# Designing a minibinder against YcgR

An arginine on a strand near the beginning of the bacterial flagellar brake protein YcgR is the landmark of this site, hydrogen bonding to binder backbone atoms that lie far apart in sequence. The structures and binding outcomes described here are all predictions, with no experimental data behind them.

Target sequence: MAVPQRKQRASLAVGRDRLPVVVEGEAQPGLWVLAVLVPCKLAADQGLAGRLEFPTARGLCALEGVVQPDGCSDGRLLFWARTTRVEQRRELARIDVMLPVVLSWRVGTAGQRTYRTTTLDLSGGGALVAAPPGLKPDQEVGICLTLGDGGPDMLLRARVVRVVDRSRVALRFEAISESQRERIIRFVLRVQREQIRRRREVLSGGG

Starting binder, with 77 residues in three helices: MKEEAKELMKQIKKLAFKIYQFVNEENIKESKEDMKELIEDLKGLEKYFTDSEDLEYFEFFLNLLENLYEKMKKYVQ

The predicted pose of the binder on its target:
């Protein structure tokens, strides 16, 4: 059961807005004290439906609930979480990218195959790869991933989640360290930032 | 052009919050640089917003990002 941790950075979705918050703690069961990191004006005579989103080792998780009336006081909000917790496996960042990858897996009792290929997409939790026929769901696959970020190749263990078709296999990373996961996420975020910059440059100067 | 600018601002918003959620003591320098660059990209969109409602939201969001930038180191310590 995933819960927010004290001092954890999170986001609070309320109405059309998303507020950056830090979890200060659970004042009583189900009542979370959130420090709001920006000036906010939540003026309501009644509670506002909200969704507290926070990252965990299993992915982005959320608590549904209600922001207590009285809005933001001294930069703090009171958030009443419902007892239902929703574990969402949404990737915080996922991009379509072709990166060099070497796959390896066991064949038969003592054999092993290696196959040089590419990703088709990448996230902190897994990748879609171009792969030959023969891989099966739930099969363990070793991955050597070249991020191209100036650091060393990344060695990961993964498991086949789904054989999409004859040429594409979806992999989930297993036993990935926080450092490895963070490196992938930072790479994905950098690619996304570069895409934003390129689009802005086209918009303002491309004519 | 206004519609492309609105979509790009939406993407800047999403990315800024992703950076905020994953910043730590080891990546704070890189993360602040990324946030600073997003702020500059956002400022470059101002000219495409001509009605007052859009400009009001733009200024709100710009202020939000600038506050995040200034406080990021505080939140990883």
């Amino acid at each position: 059961m995933a819960v927010p941790q004290r001092k954890q950075r999170a986001s609070l979705a309320v109405g059309r807005d998303r507020l950056p918050v830090v979890v200060e703690g659970e004042a009583q069961p189900g009542l979370w004290v959130l420090a709001v990191l920006v000036p906010c004006k939540l003026a309501a005579d009644q509670g506002l439906a909200g969704r507290l989103e926070f990252p965990t080792a299993r992915g982005l998780c959320a608590l549904e609930g209600v922001v207590q009336p009285d809005g933001c006081s001294d930069g703090r909000l009171l958030f009443w979480a419902r007892t239902t917790r929703v574990e969402q496996r949404r990737e915080l960042a996922r991009i379509d990218v072709m990166l060099p990858v070497v796959l390896s897996w066991r064949v038969g009792t003592a054999g092993q195959r290696t196959y040089r290929t590419t990703t088709l997409d990448l996230s902190g939790g897994g990748a879609l790869v171009a792969a030959p026929p023969g891989l099966k769901p739930d099969q363990e696959v070793g991955i050597c991933l070249t991020l191209g970020d100036g650091g060393p190749d990344m060695l990961l263990r993964a498991r086949v989640v789904r054989v999409v078709d004859r040429s594409r296999v979806a992999l989930r990373f297993e036993a990935i360290s926080e450092s490895q996961r963070e490196r992938i996420i930072r790479f994905v975020l950098r690619v996304q930032r570069e895409q934003i910059r390129r689009r802005r440059e086209v918009l303002s100067g491309g004519g | 052009m206004k519609e492309e600018a609105k979509e790009l601002m939406k993407q800047i918003k999403k990315l800024a919050f992703k950076i905020y959620q994953f910043v730590n003591e080891e990546n704070i320098k890189e993360s602040k640089e990324d946030m600073k660059e997003l702020i500059e990209d956002l400022k470059g969109l101002e000219k495409y917003f001509t009605d007052s409602e859009d400009l009001e939201y733009f200024e709100f969001f710009l202020n939000l990002l600038e506050n995040l930038y200034e406080k990021m180191k505080k939140y990883v310590q």

That arginine is the target's Arg9. The site also takes in neighbouring strands and loops, and an arginine-rich helical stretch from Glu182 to Ser204. Mutations are always in the binder, and each mutant is compared with the parent sequence, the best design up to that point.

## The Arg9 strand and the target helix

The Q21L/Y48F mutant is compared with the starting binder, and its predicted binding is far better. Binder Leu21 trades glutamine's hydrogen bond to the target's Ser11 for contact with Ala10 and Leu60, a nonpolar patch that plausibly suits leucine. Binder Phe48 still lies against the target's Leu203, without tyrosine's hydrogen bond to that backbone. The two effects are not separated, and both mutations enter the parent sequence.

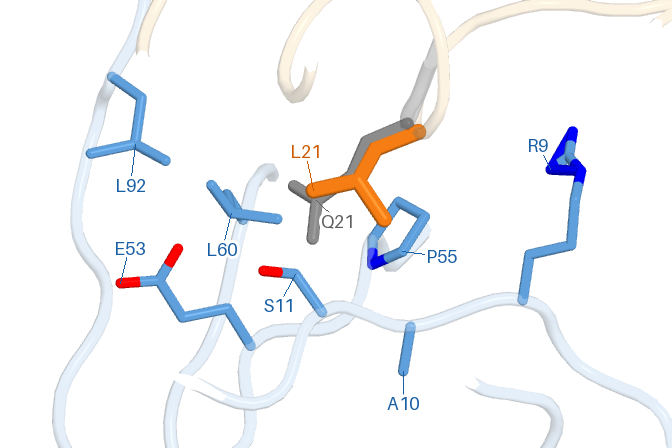
Q21L near the target's Ala10, Ser11 and Leu60, with the old side chain gray, the new one orange and target residues blue. Here and below, any dashes link polar atoms that lie close in one sampled model; the text counts only contacts that most of the models share.

K18I with V23D is evaluated for its effect on binding, and the computed call is unfavorable. Binder Ile18 touches the target's Leu92 and Ala93 but cannot make lysine's hydrogen bonds to Gln192 and the Leu92 backbone. Binder Asp23 forms a salt bridge with the target's Arg9 in place of a backbone hydrogen bond. The new charge pair may not repay the lost bonds, and neither mutation is kept.

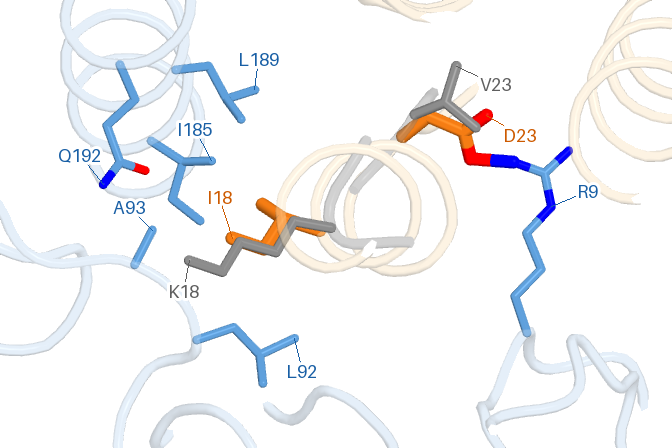
K18I and V23D with the target's Arg9, Leu92, Ala93 and Gln192.

Taken together, L8Y and E37W appear to disfavor binding strongly in the model. Binder Tyr8 meets the same target residues as leucine: Ile196, Arg199 and Arg200. Binder Trp37 rests against the target's Arg193 and Arg197, giving up the salt bridge to Arg193. Binder Phe22 and Leu38 also lose contacts with the target helix, so the bulky rings may disturb the fit. The parent sequence stands.

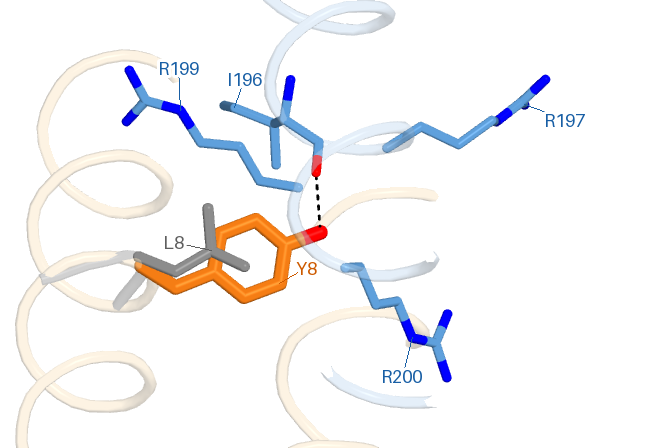
L8Y beside the target's Ile196, Arg199 and Arg200.

Due to Y20F, L21R and Y75Q, the modelled interaction is undermined. Binder Phe20 keeps the ring contacts with the target's Arg9, Pro20 and Leu37 but loses tyrosine's hydrogen bonds. Binder Arg21 bonds to the target's Ser11, yet brings positive charge close to Arg18. Binder Gln75 lets go of the target's Arg9 and Leu37. Repulsion and lost anchoring could each contribute, and the set is dropped.

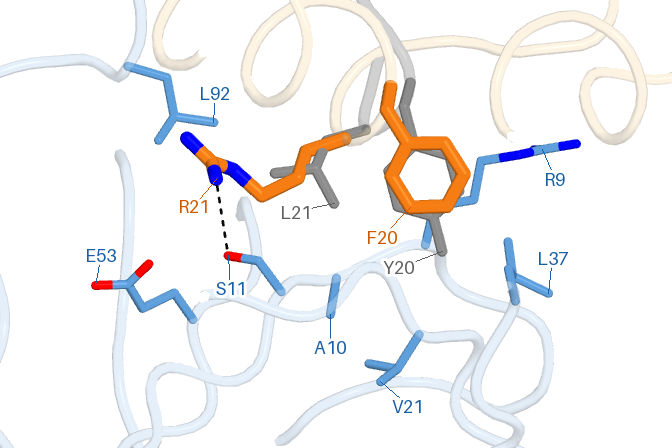
L21R and Y20F among the target's Arg9, Ala10, Ser11, Val21 and Leu37.

With M1N and F17T, predicted affinity will probably stay put. Binder Asn1 only grazes the target's Leu203, which methionine covered. Binder Phe17 spread across the target's Ser11, Arg18, Leu19 and Pro20, whereas threonine reaches only Arg18. The contacts do not explain why this shrinkage is tolerated. The parent sequence is unchanged.

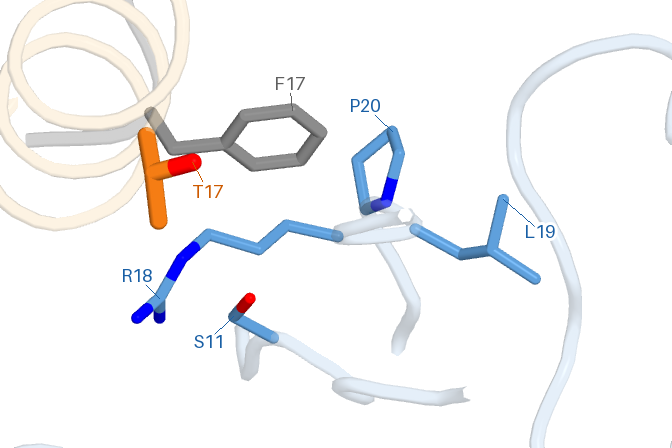
F17T beside the target's Ser11, Arg18, Leu19 and Pro20.

If K14N and Y20F are made, the binder is expected to bind better. Binder Lys14 had no stable partner, and asparagine just brushes the target's Arg18, so removing a positive charge there may help. Binder Phe20 loses the hydroxyl's bonds to the target's Ala10 and Val21 backbone. It keeps its ring contacts and, this time, its backbone bond to Arg9. Y20F also appeared in a poorer mutant, so its effect depends on context or is outweighed by its companions. Both mutations are carried forward.

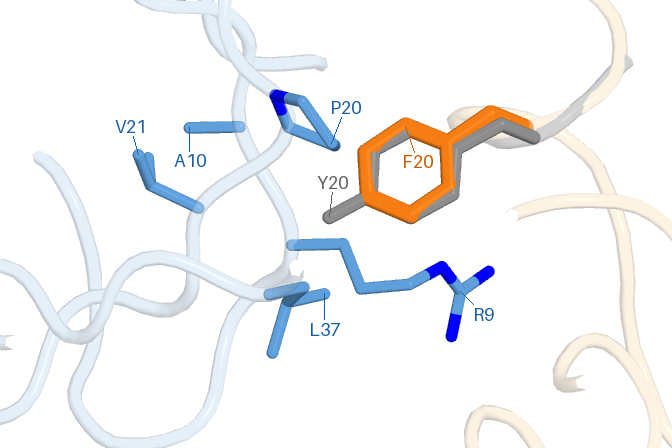
Y20F with the target's Arg9, Ala10, Pro20, Val21 and Leu37.

Set against this new parent sequence, the L21I/D41Q mutant is predicted to bind far worse. Binder Ile21 still meets the target's Ala10 and Pro55, but its side chain no longer rests on Arg9. Binder Gln41 replaces salt bridges to the target's Arg197 and Arg200 with a hydrogen bond to Arg200 and contact with Ile196. Either the altered branching or the lost charge could be costly. Neither mutation is retained.

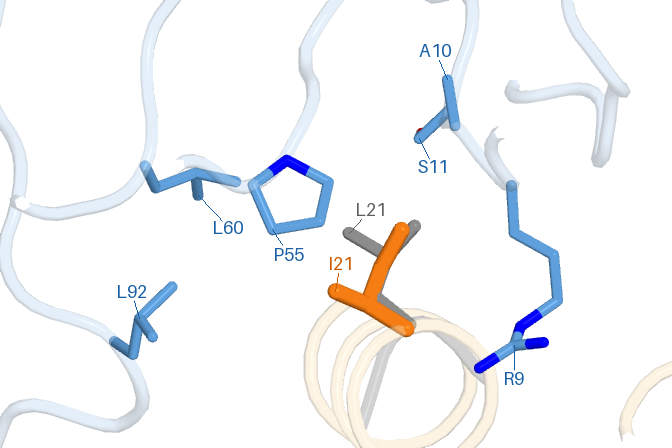
L21I near the target's Arg9, Ala10 and Pro55.

## Around the target's Leu189 and Pro55

For L15N, K18Q and D34G together, the computed call on binding is favorable. Binder Leu15 simply lay against the target helix, while asparagine hydrogen bonds to Gln192, Arg193 and the Leu189 backbone. Binder Gln18 keeps contact with the target's Leu92 and Leu189 and bonds to the Ala93 backbone. Binder Gly34 surrenders salt bridges to the target's Arg190 and Arg193. The amides, which can both donate and accept hydrogen bonds, may outweigh that loss. All three join the parent sequence.

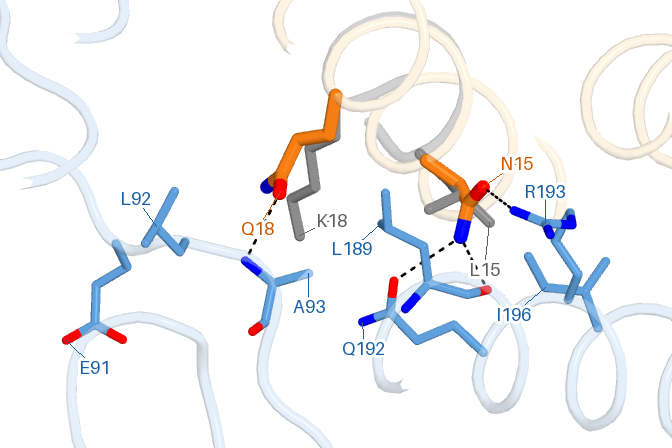
L15N and K18Q with the target's Leu92, Ala93, Leu189, Gln192 and Arg193.

As a pair, A5V and L21D appear to weigh heavily against predicted binding. Binder position 5 only skims the target's Leu203 with either side chain. Binder Asp21 reaches the target's Leu60 and forms a salt bridge with Arg90, but leaves Ala10, Ser11 and Pro55 and loses the backbone bond to Arg9. A charge in this largely nonpolar spot is the likelier cause. The mutant is set aside.

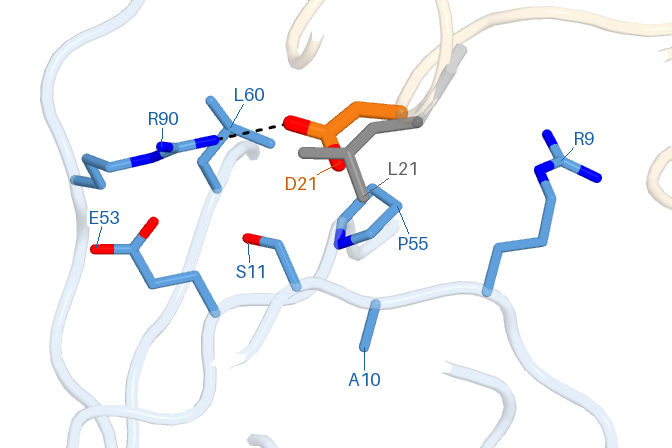
L21D among the target's Arg9, Ala10, Pro55, Leu60 and Arg90.

I19P and G44H leave the modelled interaction weaker. Binder position 19 makes only glancing contact with the target's Leu189 before and after, while binder His44 gains contact with the target's Arg200. Proline lacks the backbone NH that a helix needs and may distort the binder's first helix. Consistent with this, binder Asn14 and Asn15 lose hydrogen bonds to the target's Arg18 and Arg193, respectively. Both mutations are dropped.

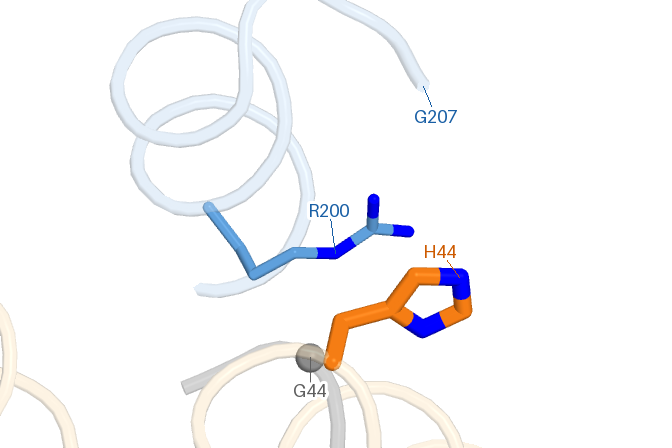
G44H near the target's Arg200 and Gly207.

## The binder's second and third helices

Given Y57R and L68Y, affinity is predicted to hold about steady. Binder Tyr57 hardly reached the target's Asp17, and arginine lies against Arg16 instead. Binder Tyr68 loses leucine's contact with the target's Pro20. These contacts may be peripheral, or the changes may offset each other. The parent sequence stays.

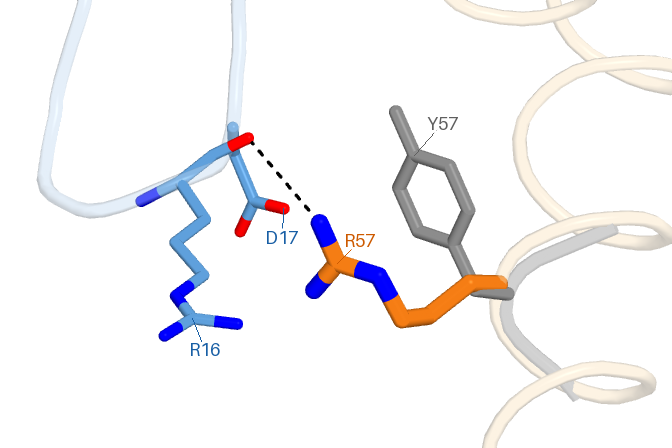
Y57R beside the target's Arg16 and Asp17.

If E37R and L45Q are introduced, the binder is expected to bind about equally well. Binder Arg37 forfeits the salt bridge to the target's Arg193 and sits near the like charge of Arg197. Binder Gln45 loosens leucine's contact with the target's Arg200. Tolerance of a charge reversal suggests that this salt bridge adds little. Neither mutation is adopted.

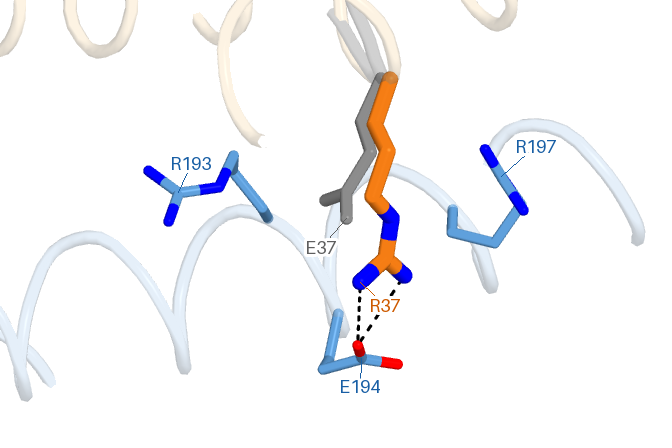
E37R with the target's Arg193, Glu194 and Arg197.

The E37Q/F48V mutant is judged equivalent to the parent sequence in predicted binding. Binder Gln37 exchanges the salt bridge for a hydrogen bond to the backbone of the target's Arg193, again suggesting that the charge is dispensable. Binder Val48 falls short of the target's Leu203, apparently at little cost. The parent sequence is kept.

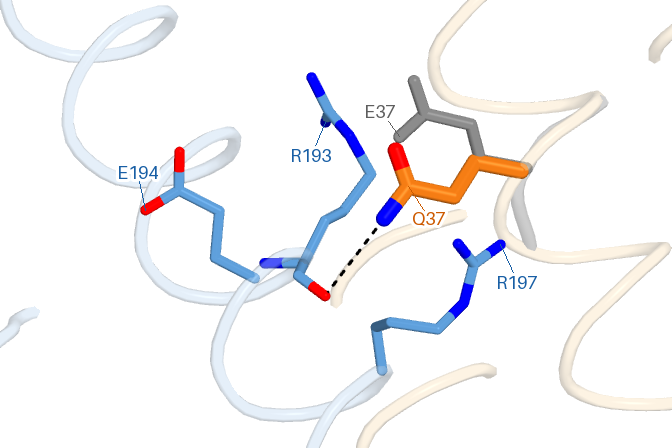
E37Q with the target's Arg193, Glu194 and Arg197.

## Along the target's Arg186 to Leu203

For Q11S with Y57G, the computed verdict on binding is strongly unfavorable. The mutant cannot be placed reliably on the target, so its contacts are unknown. Binder Gln11 lay against the target's Ile196 and bonded to Arg199, a reach that serine probably lacks. Binder Tyr57 had little target contact, but glycine could destabilize the third helix. Neither mutation goes forward.

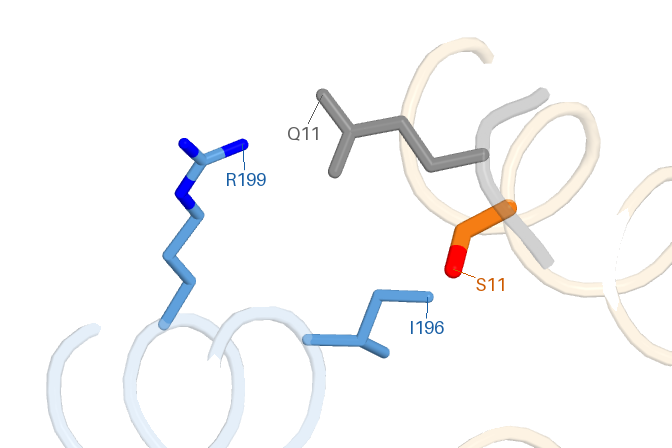
Q11S near the target's Ile196 and Arg199, with the mutant laid onto the parent's pose.

In combination, E30L and K47E appear to be binding-neutral in the model. Binder Leu30 gives up salt bridges to the target's Arg186 and Arg190, and binder position 47 stays at the fringe of the target's Ser204 with either charge. Salt bridges exposed to water often contribute little, which may apply here. The pair is not kept.

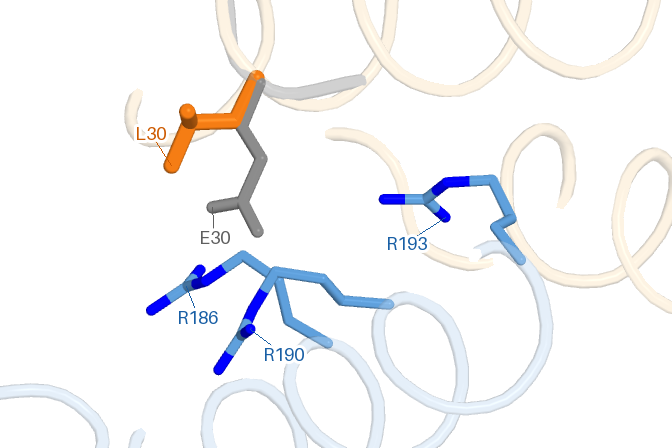
E30L beside the target's Arg186, Arg190 and Arg193.

With L8M, F22L and L38F, the predicted interaction is severely undermined. Binder Met8 keeps leucine's partners. Binder Leu22 retains the target's Ile185 but loses Pro55 and Leu92, which the phenylalanine ring also spanned. Binder Phe38 adds the target's Ile196 to its contact with Arg193, while binder Asn15 loses its bonds to Arg193 and the Leu189 backbone. The smaller residue at 22 and crowding from 38 are both plausible causes. The parent sequence stands.

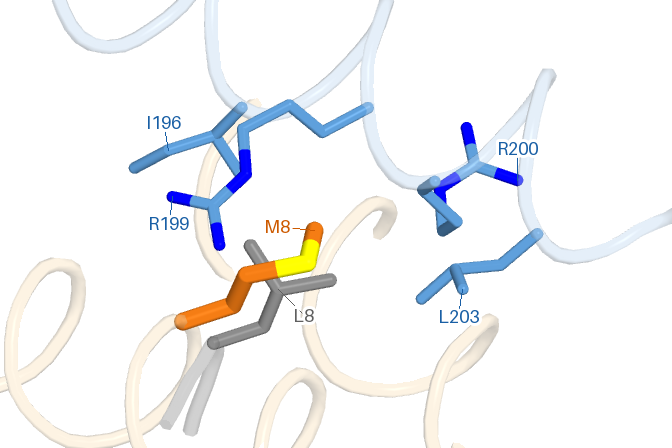
L8M with the target's Ile196, Arg199, Arg200 and Leu203.

Under Q11E, F48Y and K71V, predicted affinity will probably remain where it is. Binder Glu11 keeps contact with the target's Ile196 and turns the Arg199 hydrogen bond into a salt bridge. Binder Tyr48 recovers its bond to the backbone of the target's Leu203, and binder Val71 newly touches the target's Leu37. None is adopted. The harmless return of tyrosine hints that Q21L drove the earlier Q21L/Y48F gain, though neither mutant isolates it.

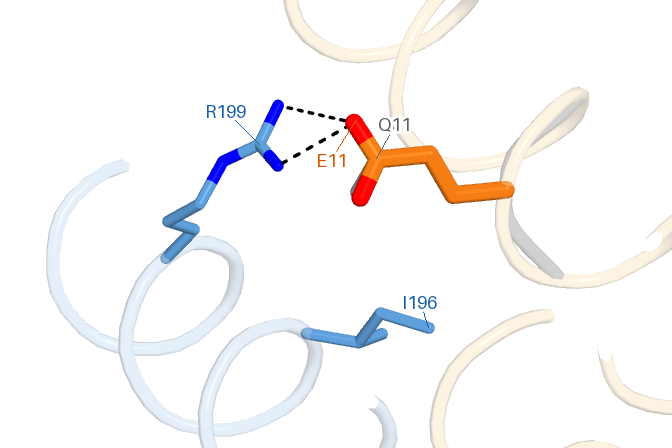
Q11E beside the target's Ile196 and Arg199.

If N15L and F17Q are made, the binder is expected to bind far worse. Binder Leu15 regains contact with the target's Ile196 but loses asparagine's hydrogen bonds to the target helix. Binder Gln17 bonds to the target's Ser11, Arg18 and Glu53 while leaving Leu19 and Pro20. Because threonine was tolerated at 17 in an earlier parent, losing Asn15 is the likelier explanation, though glutamine may carry its own cost. Both mutations are dropped.

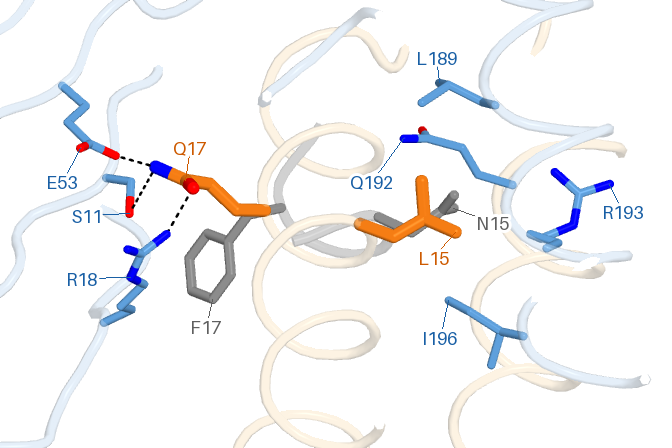
N15L and F17Q with the target's Ser11, Arg18, Glu53, Leu189, Gln192 and Arg193.

## What the YcgR site asks of a binder

The best design carries K14N, L15N, K18Q, Y20F, Q21L, D34G and Y48F. It is predicted to bind far better than the starting binder, with a confidently modelled interface.

Final sequence: MKEEAKELMKQIKNNAFQIFLFVNEENIKESKEGMKELIEDLKGLEKFFTDSEDLEYFEFFLNLLENLYEKMKKYVQ

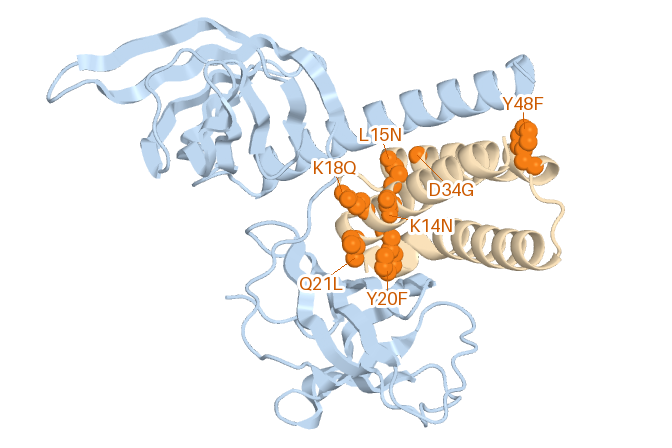
The final complex, with the target pale blue, the binder pale orange and side chains that differ from the start as orange spheres.

Every mutant combines mutations, so preferences at single positions are inferences. Around the target's Arg9, the predictions favor an aromatic ring at binder position 20, leucine at 21 and phenylalanine at 22, with Val23 and Tyr75 left in place to hold Arg9 through their backbones. Along the target helix and the Leu92 loop, they favor amides at binder positions 15 and 18, leucine at 8, a long polar residue such as glutamine or glutamate at 11, and aspartate at 41 facing the target's Arg197 and Arg200.

Salt bridges from binder positions 30, 34 and 37 look dispensable, and position 48 accepts several side chains. The predictions argue against charge or early branching at binder position 21, added bulk at 8 or 38, proline in the first helix and glycine at 57. On this arginine-rich target, they favor close fit and well-placed hydrogen bonds over simply adding salt bridges.